Editing a minibinder against a DinB family protein

The target is a DinB family protein from Alteribacter.

Target sequence: MKTDLLTVKYAMQKLLKETFEGPGKNEIYFTDPGPGAGLLETIERINAREASMILPSSQASIAAHVHHTLYHLQVMNAGLLNEDRQVDWSLSWKIHEVDEGTWQAFKSQLKEEYDSFNETLEKIEWTEQQTLYASAALAHCAYHLGSLKQLIAQLP

Starting binder sequence: GGYKTKEAFDAAKAKAEALIAIIKKTGDKDVKKLAIEELQKVMSKMTLKQQHEALDSLKDPLDAEIYALVMHGPPDLDKLIERIKKAN

The two are predicted to dock like this:
């Protein structure tokens, strides 16, 4: 059903935008109202030392969570493009501490992957599999946005 | 990427099943850690589609749960072992 799949694409793009960029002026579905609620701005104010801290609610640092989110998004993006690549989920969690250069690279790579993912959503054929991969990416990114906000609230 | 032939993938699935059996049976923590690490290595050579197909092929629900925990469970190996013990 071509019309139904275009509606799903629109919904995915809108919710992904809220996840990464925060709520629009008059349109809020699940993020906290106010500026800087999205994933990109949430991590913008965090420096490498803060990103490397182990905080009470997780054995993984903020940097580890960001890297894991990026890795998962990369895997889903490749899946949407039908790219046959190996997936090692243990590598998604290999990061513990980061220096400032690495931390800035992770933030830039996350932005770049978000932009690439949006381009992918524009050009794919929407099948049940693509819908599932896009939905999984959206849910996972929103899940980690919530986790990151809790970790950031624990910074001294 | 991934296993390139049906034969290579079937062998990987059989190895994964054997490693899960070791993980379930052993009371030795060091043997359990080695089996988990080897299972992670086998799984890391699979594509996402192959990982899901291997999971779907496991007939015992406990085997499937252990496979899923090793694939997506906590990165800390001691914490992962505790999760597997609760499932077993």
């Amino acid at each position: 059903m071509k019309t139904d799949l275009l509606t799903v694409k629109y919904a995915m793009q809108k919710l992904l935008k809220e996840t990464f960029e925060g709520p629009g002026k008059n349109e809020i579905y699940f993020t906290d109202p106010g500026p800087g609620a999205g994933l990109l701005e949430t991590i913008e104010r965090i420096n490498a030392r803060e990103a490397s801290m182990i905080l009470p609610s997780s054995q993984a640092s903020i940097a580890a969570h960001v890297h894991h989110t990026l890795y998962h998004l990369q895997v889903m993006n490749a899946g949407l493009l039908n790219e046959d690549r190996q997936v090692d989920w243990s590598l998604s969690w290999k990061i513990h501490e980061v220096d400032e250069g690495t931390w800035q690279a992770f933030k830039s790579q996350l932005k770049e992957e978000y932009d690439s993912f949006n381009e992918t959503l524009e050009k794919i054929e929407w099948t049940e599999q693509q819908t599932l991969y896009a939905s999984a990416a959206l849910a996972h990114c929103a899940y980690h946005l919530g986790s990151l906000k809790q970790l950031i609230a624990q910074l001294p | 990427g991934g296993y390139k032939t049906k034969e290579a993938f079937d062998a990987a699935k059989a190895k994964a099943e054997a490693l899960i059996a070791i993980i379930k049976k052993t009371g030795d923590k060091d043997v359990k850690k080695l089996a988990i690490e080897e299972l992670q290595k086998v799984m890391s050579k699979m594509t996402l589609k192959q990982q899901h197909e291997a999971l779907d092929s496991l007939k015992d629900p406990l085997d499937a749960e252990i496979y899923a925990l090793v694939m997506h469970g906590p990165p800390d190996l001691d914490k992962l072992i505790e999760r597997i013990k609760k499932a077993n």

All structures and binding effects here are computed estimates that experiments would have to confirm.

Problem 1. The baseline, the best design so far, is initially the starting binder. Its Gly1 shares a backbone hydrogen bond with target Asp84, and its Lys49 grazes target Gln129. What happens to binding in the Gly1Glu/Lys49Ile mutant?

Solution. Predicted binding drops sharply, and no reliable pose emerges. Glutamate may repel Asp84, although the isoleucine could also be responsible.

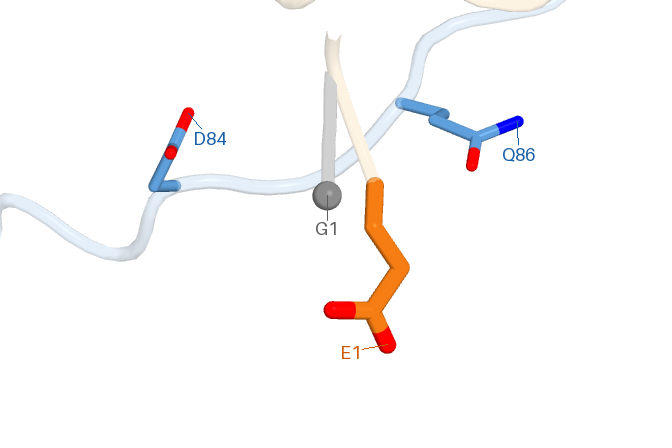
Gly1Glu is overlaid on the baseline pose by target Asp84 and Gln86, with the old residue gray, the new orange and the target's blue. These views use one predicted model apiece and draw its polar contacts as dashes; some don't hold up in repeat predictions, and the text doesn't count them.

Problem 2. Binder Gly2 brushes target Gln86, while Ser44 hydrogen-bonds to that glutamine through its backbone and rests against target Asp88. Is Gly2Asn/Ser44Gln a help, a hindrance, or neither?

Solution. A predicted hindrance, with the binder's placement uncertain. Glutamine may be too long for the space beside Asp88.

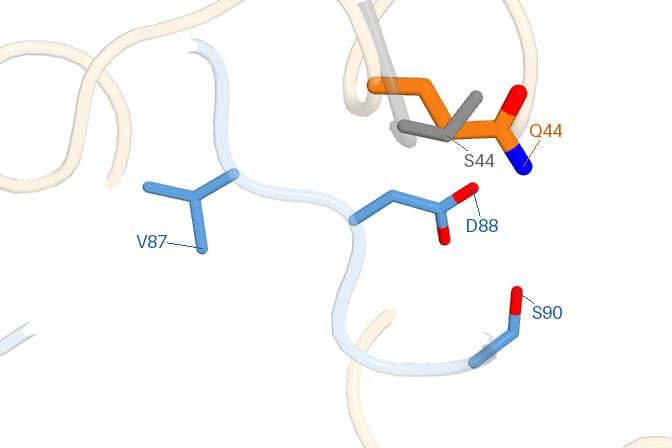
Ser44Gln is shown with target Val87, Asp88 and Ser90.

Problem 3. Gly2Ser/Thr47Val/Gln51Met alters Gly2, near target Gln86; Thr47, against target Asp84 and Arg85; and Gln51, which hydrogen-bonds to the target's Val87 backbone and Trp89. Does this mutant bind more poorly than the baseline, as a colleague thinks?

Solution. Yes, far more poorly in the prediction, which leaves its contacts unresolved. Valine and methionine roughly preserve size but remove polar groups, suggesting that shape alone is insufficient here.

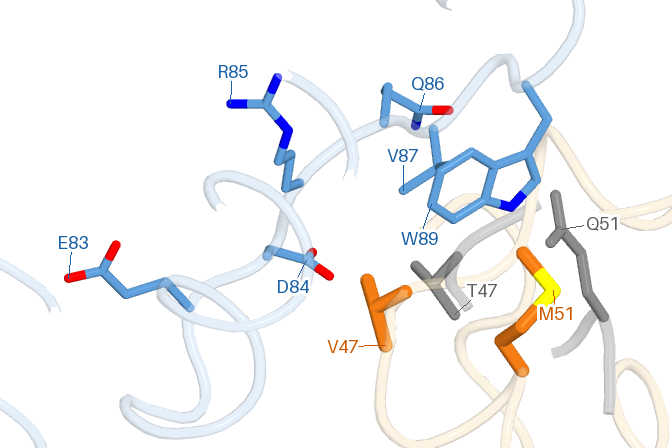
Thr47Val/Gln51Met appears with target Asp84, Arg85, Val87 and Trp89.

Problem 4. Binder Ser44 meets target Gln86 and Asp88, Lys49 skims target Gln129, and Gln51 bonds to target Val87 and Trp89. Does Ser44Phe/Lys49Glu/Gln51Lys improve binding?

Solution. No, modelled binding is much worse, without a dependable pose. Lysine cannot accept a hydrogen bond as glutamine does, and phenylalanine may crowd the target loop.

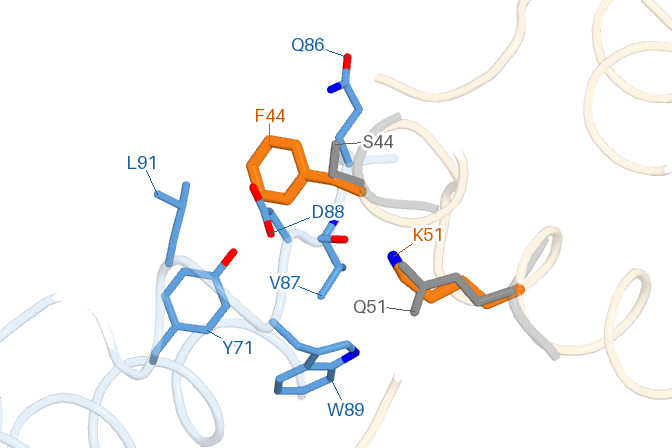
Ser44Phe/Gln51Lys is overlaid on the baseline pose by target Gln86, Val87, Asp88 and Trp89.

Problem 5. In the binder's second helix, Ser44 contacts target Gln86 and Asp88; in a later loop, Pro75 lies against target Trp93. Choose one label for Ser44Gln/Pro75Ala: beneficial, detrimental, or neutral.

Solution. Strongly detrimental to predicted binding, with no clear placement. Alanine may cover the tryptophan less well than proline's ring, but Ser44Gln, shared with an earlier losing mutant, is also suspect.

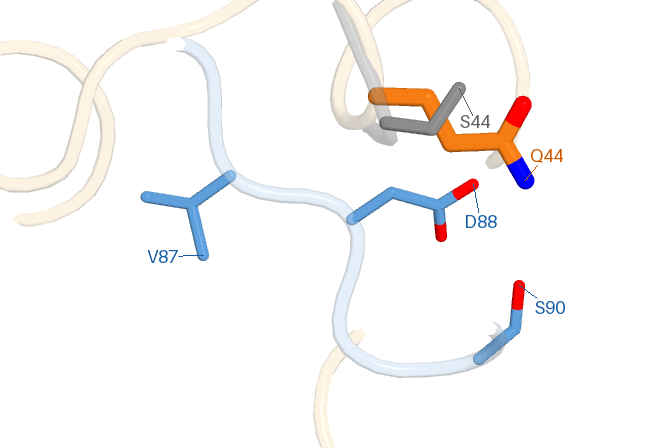
Ser44Gln is drawn beside target Val87, Asp88 and Ser90.

Problem 6. Binder Met46 pairs backbone to backbone with target Val87, and Gln51 hydrogen-bonds to target Val87 and Trp89. What happens to binding with Met46Trp/Gln51Glu?

Solution. It is expected to fall steeply, and the new contacts are uncertain. Glutamate lacks the amide hydrogens that glutamine probably offers the target backbone, while tryptophan might distort the binder loop.

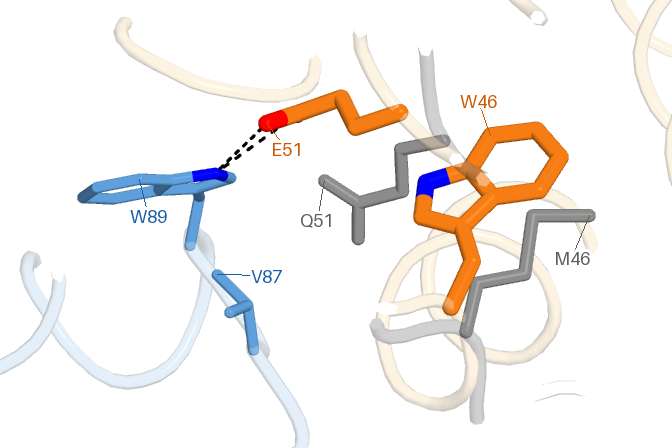
Met46Trp/Gln51Glu is shown with target Val87 and Trp89.

Problem 7. Binder Gly1 bonds to the backbone of target Asp84, and Met43 only just reaches target Val87. What is your verdict on Gly1Asp/Met43Phe: help, hindrance, or neither?

Solution. Neither, really: predicted binding is comparable, so the starting design remains the baseline. Asp1 loses the bond and grazes target Gln86, while Phe43 stays marginal. Binder Thr47 and the Lys49 backbone gain hydrogen bonds to Asp84, which may compensate.

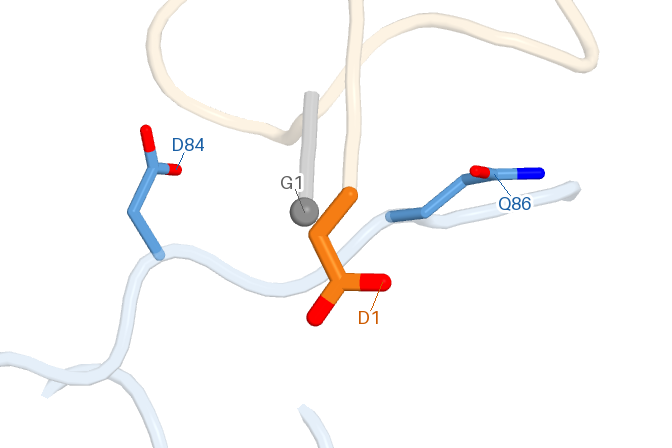
Gly1Asp appears with target Asp84 and Gln86.

Problem 8. Binder Met46 bonds to target Val87 through its backbone, Met71 leans on target Trp89, and Lys79 brushes target Gln59. A colleague expects Met46Arg/Met71Gln/Lys79Val to weaken binding. Do you agree?

Solution. Yes, computed binding is weaker, and the pose is doubtful. Polar glutamine may suit the tryptophan ring less than methionine does, though no edit is isolated.

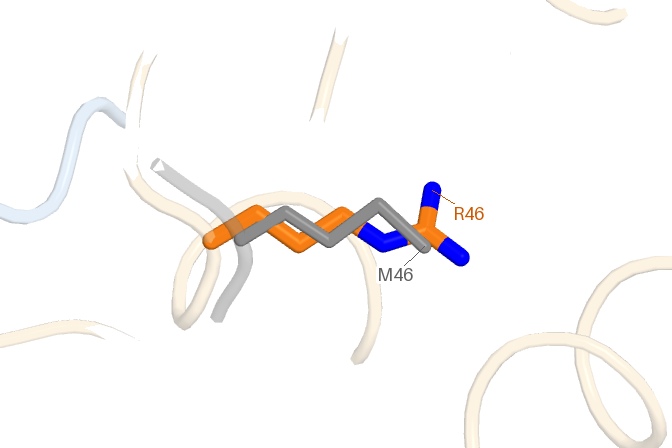
Met46Arg is shown with no target residue close enough to draw.

Problem 9. Binder Leu48, in the third helix, sits against target Tyr133. Nearby, Met46 and Gln51 hydrogen-bond to target Val87, and Gln51 also to target Trp89. Does Met46Ile/Leu48Val/Gln51Met improve binding?

Solution. No, it greatly worsens predicted binding and yields no trustworthy complex. Valine's shorter reach and the loss of glutamine's amide are both plausible causes.

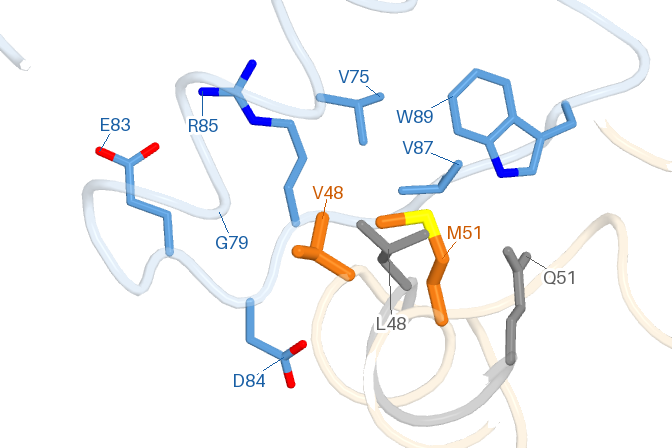
Leu48Val/Gln51Met is drawn with target Val75, Arg85, Val87 and Trp89.

Problem 10. Binder Leu48 contacts target Tyr133, while Lys49 lightly touches target Gln129. Is Leu48Gln/Lys49Asn beneficial, detrimental, or neutral?

Solution. Highly detrimental, by prediction, with no settled pose. Glutamine probably fits the hydrophobic surroundings poorly, and asparagine may weaken the binder helix.

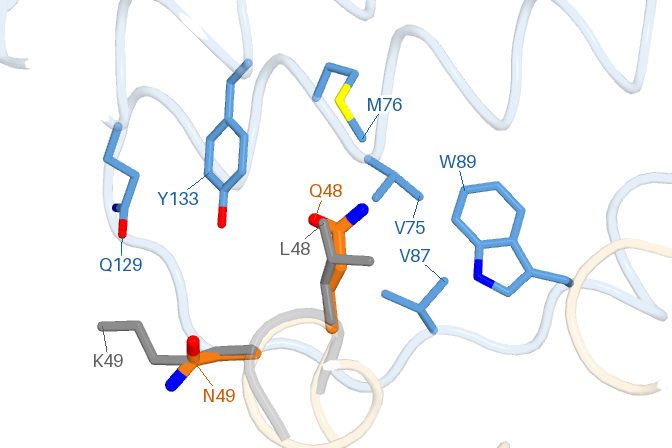
Leu48Gln/Lys49Asn is overlaid on the baseline pose by target Val75, Met76, Gln129 and Tyr133.

Problem 11. Binder Gly1 makes a backbone bond with target Asp84, and Pro75 rests on target Trp93. What happens to binding with Gly1Asn/Pro75Tyr?

Solution. It is predicted to go down, leaving the interface ill defined. Since Gly1Asp is tolerated in another mutant, replacing the compact, rigid proline seems the likelier cause.

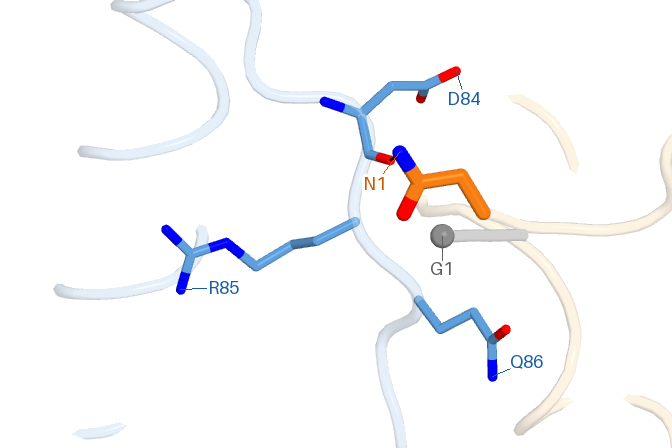
Gly1Asn appears with target Asp84, Arg85 and Gln86.

Problem 12. Binder Thr47 nestles against target Asp84 and Arg85, and Leu48 against target Tyr133. Does Thr47Glu/Leu48Met help, hinder, or do neither?

Solution. It severely hinders modelled binding, and no contacts can be assigned reliably. Glutamate may bring negative charge too near Asp84; methionine's own effect is unknown.

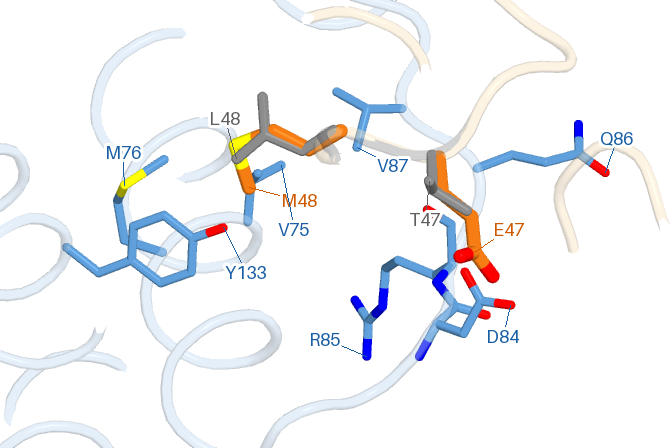
Thr47Glu/Leu48Met is overlaid on the baseline pose by target Met76, Asp84, Arg85 and Tyr133.

Problem 13. Binder Lys45 skims target Gln86, and Thr47 lies along target Asp84 and Arg85. Is it true, as a colleague suspects, that Lys45Asn/Thr47Tyr binds more poorly than the baseline?

Solution. Yes, the prediction agrees, though it gives no firm pose. Tyrosine may be too bulky where the binder and target loops meet.

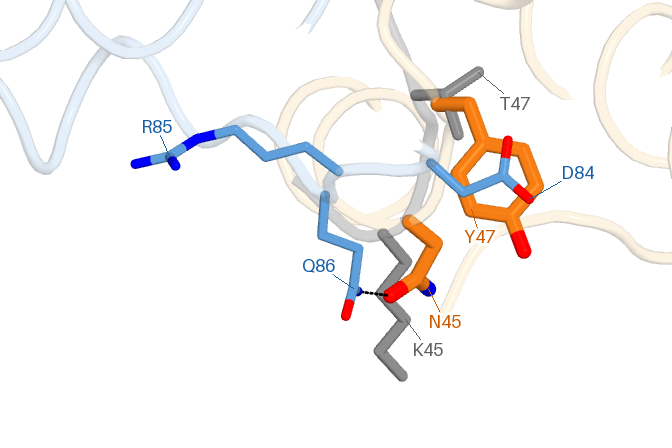
Lys45Asn/Thr47Tyr is shown with target Asp84, Arg85 and Gln86.

Problem 14. Binder Leu48 presses on target Tyr133, and Lys49 grazes target Gln129. Does Leu48His/Lys49Pro improve binding?

Solution. No, expected binding is far worse, and the arrangement is unclear. Histidine is more polar than leucine, and proline removes a backbone hydrogen-bond donor and can disturb a helix. Either could matter.

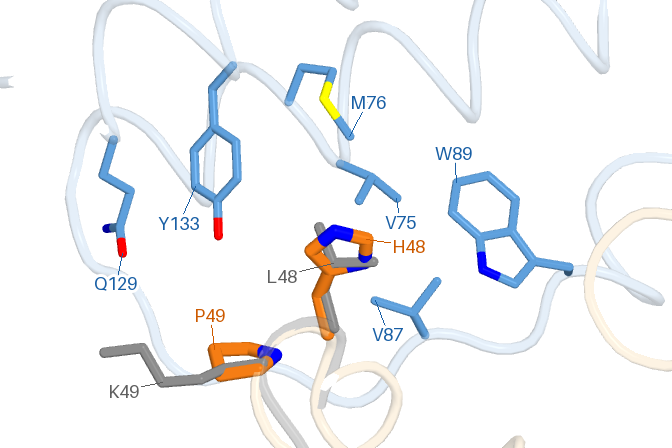
Leu48His/Lys49Pro is overlaid on the baseline pose by target Met76, Trp89, Gln129 and Tyr133.

Problem 15. Binder Leu48 touches target Tyr133, while His72, in the fourth helix, lies against target Trp89. Choose a label for Leu48Phe/His72Asp: beneficial, detrimental, or neutral.

Solution. Beneficial to predicted binding, and both edits enter the baseline. Phe48 fits against target Val75, Met76, Trp89 and Tyr133, and its backbone hydrogen-bonds to target Asp84 and Arg85. Asp72 only brushes target Trp93. Binder Gly1 loses its bond to Asp84, but Thr47 gains one, and the Gly2 backbone bonds to target Gln86.

The larger ring probably fills a hydrophobic pocket that leucine only partly occupies, consistent with the losses in mutants carrying smaller or more polar residues there. Still, neither edit is tested alone.

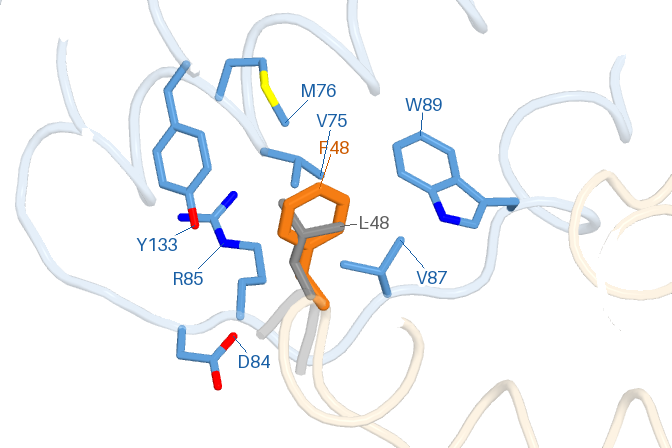
Leu48Phe is drawn with target Val75, Met76, Asp84, Arg85, Trp89 and Tyr133.

Problem 16. Binder Lys15, His52 and Leu80, in the first, third and fifth helices, have no persistent target contacts. What happens to binding with Lys15Glu/His52Glu/Leu80Lys?

Solution. It is predicted to go up, and all three edits are carried forward. Glu52 hydrogen-bonds to target Tyr133, binder Pro75 now meets target Gln59, and Glu15 and Lys80 still lack steady contacts. A carboxylate is a good acceptor for a tyrosine hydroxyl, so Glu52 may secure the pocket's rim, although the other edits could contribute indirectly.

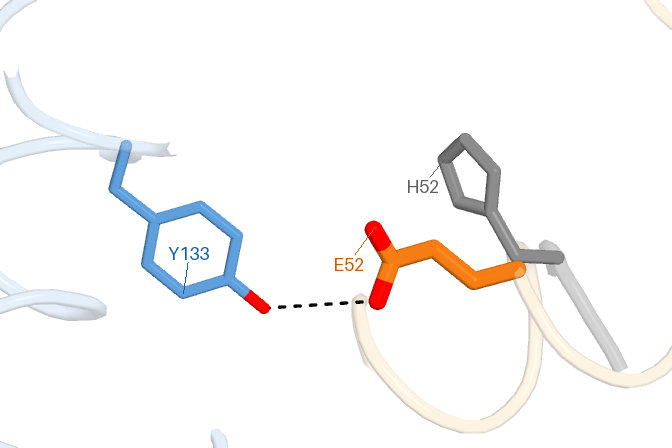
His52Glu appears beside target Tyr133.

Problem 17. Binder Lys45 brushes target Gln86. Thr47 now hydrogen-bonds to target Asp84 and lies along Asp84, Arg85 and Gln86, while binder Lys49 rests against Asp84. Is Lys45Leu/Thr47Ser/Lys49Met a help, a hindrance, or neither?

Solution. A large predicted hindrance, with no convincing pose, so the baseline stands. Serine keeps the hydroxyl but loses a methyl group that may aid packing, and removing the lysines may reduce attraction to this acidic loop.

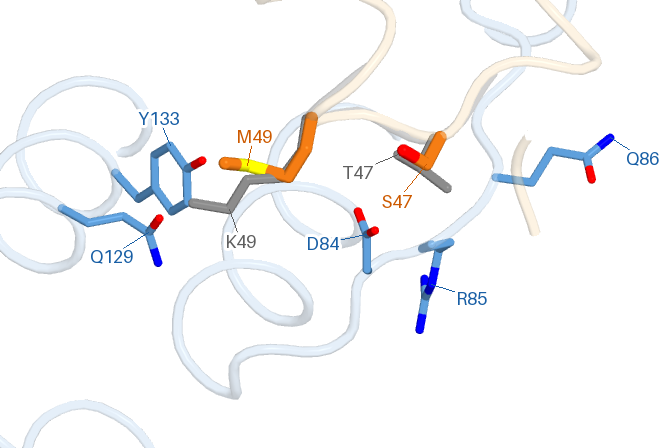
Thr47Ser/Lys49Met is overlaid on the baseline pose by target Asp84, Arg85, Gln86 and Gln129.

Problem 18. Binder Glu65 and Tyr67, in the fourth helix, make no lasting contact with the target. A colleague thinks Glu65Gln/Tyr67Phe binds more poorly than the baseline. Is that so?

Solution. No, it is predicted to bind more strongly, and both edits are kept. Neither new residue steadily touches the target, so the contacts do not explain the gain.

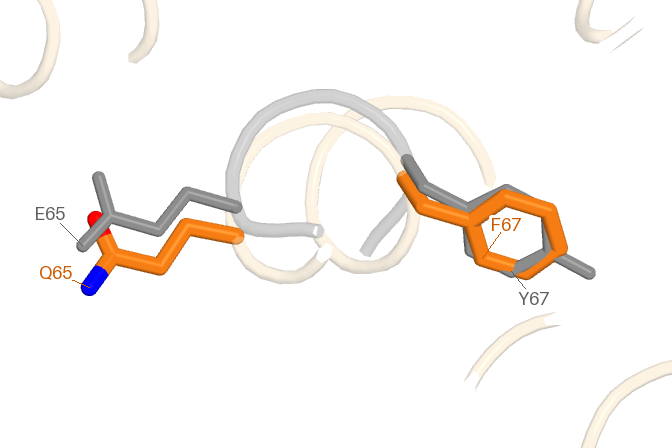
Glu65Gln/Tyr67Phe is shown with no target residue near enough to draw.

The best design overall carries Lys15Glu/Leu48Phe/His52Glu/Glu65Gln/Tyr67Phe/His72Asp/Leu80Lys. It is predicted to bind far better than the starting binder, with a confidently modelled interface.

Final sequence: GGYKTKEAFDAAKAEAEALIAIIKKTGDKDVKKLAIEELQKVMSKMTFKQQEEALDSLKDPLDAQIFALVMDGPPDLDKKIERIKKAN

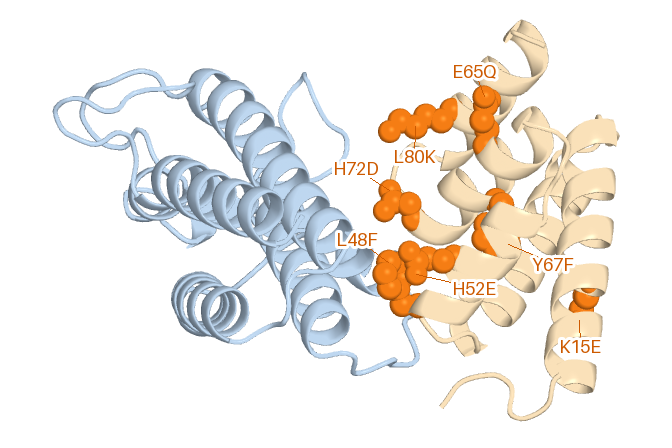
The whole final complex shows the target in pale blue, the binder in pale orange and the changed side chains as orange spheres.

The predictions favor a large, nonpolar aromatic side chain at binder position 48, set among target Val75, Met76, Trp89 and Tyr133, with an acceptor such as Glu52 bonding to that tyrosine. The target's tryptophans also take nonpolar cover: binder Met71 lies on Trp89, and binder Pro75 on Trp93, Gln59 and Ala60. In the final model, binder Asp72 hydrogen-bonds to Trp93 as well.

Along the target loop from Asp84 to Trp89, they favor close polar pairing. The backbones of binder Gly2, Ser44, Met46, Phe48 and Lys49 supply hydrogen bonds, joined by the Thr47 hydroxyl and the Gln51 amide. They argue against bulk at binder position 44, smaller or polar residues at 48, and replacing Met46, Thr47, Lys49, Gln51 or Pro75. Because every mutant combines edits, these preferences for individual positions remain inferences.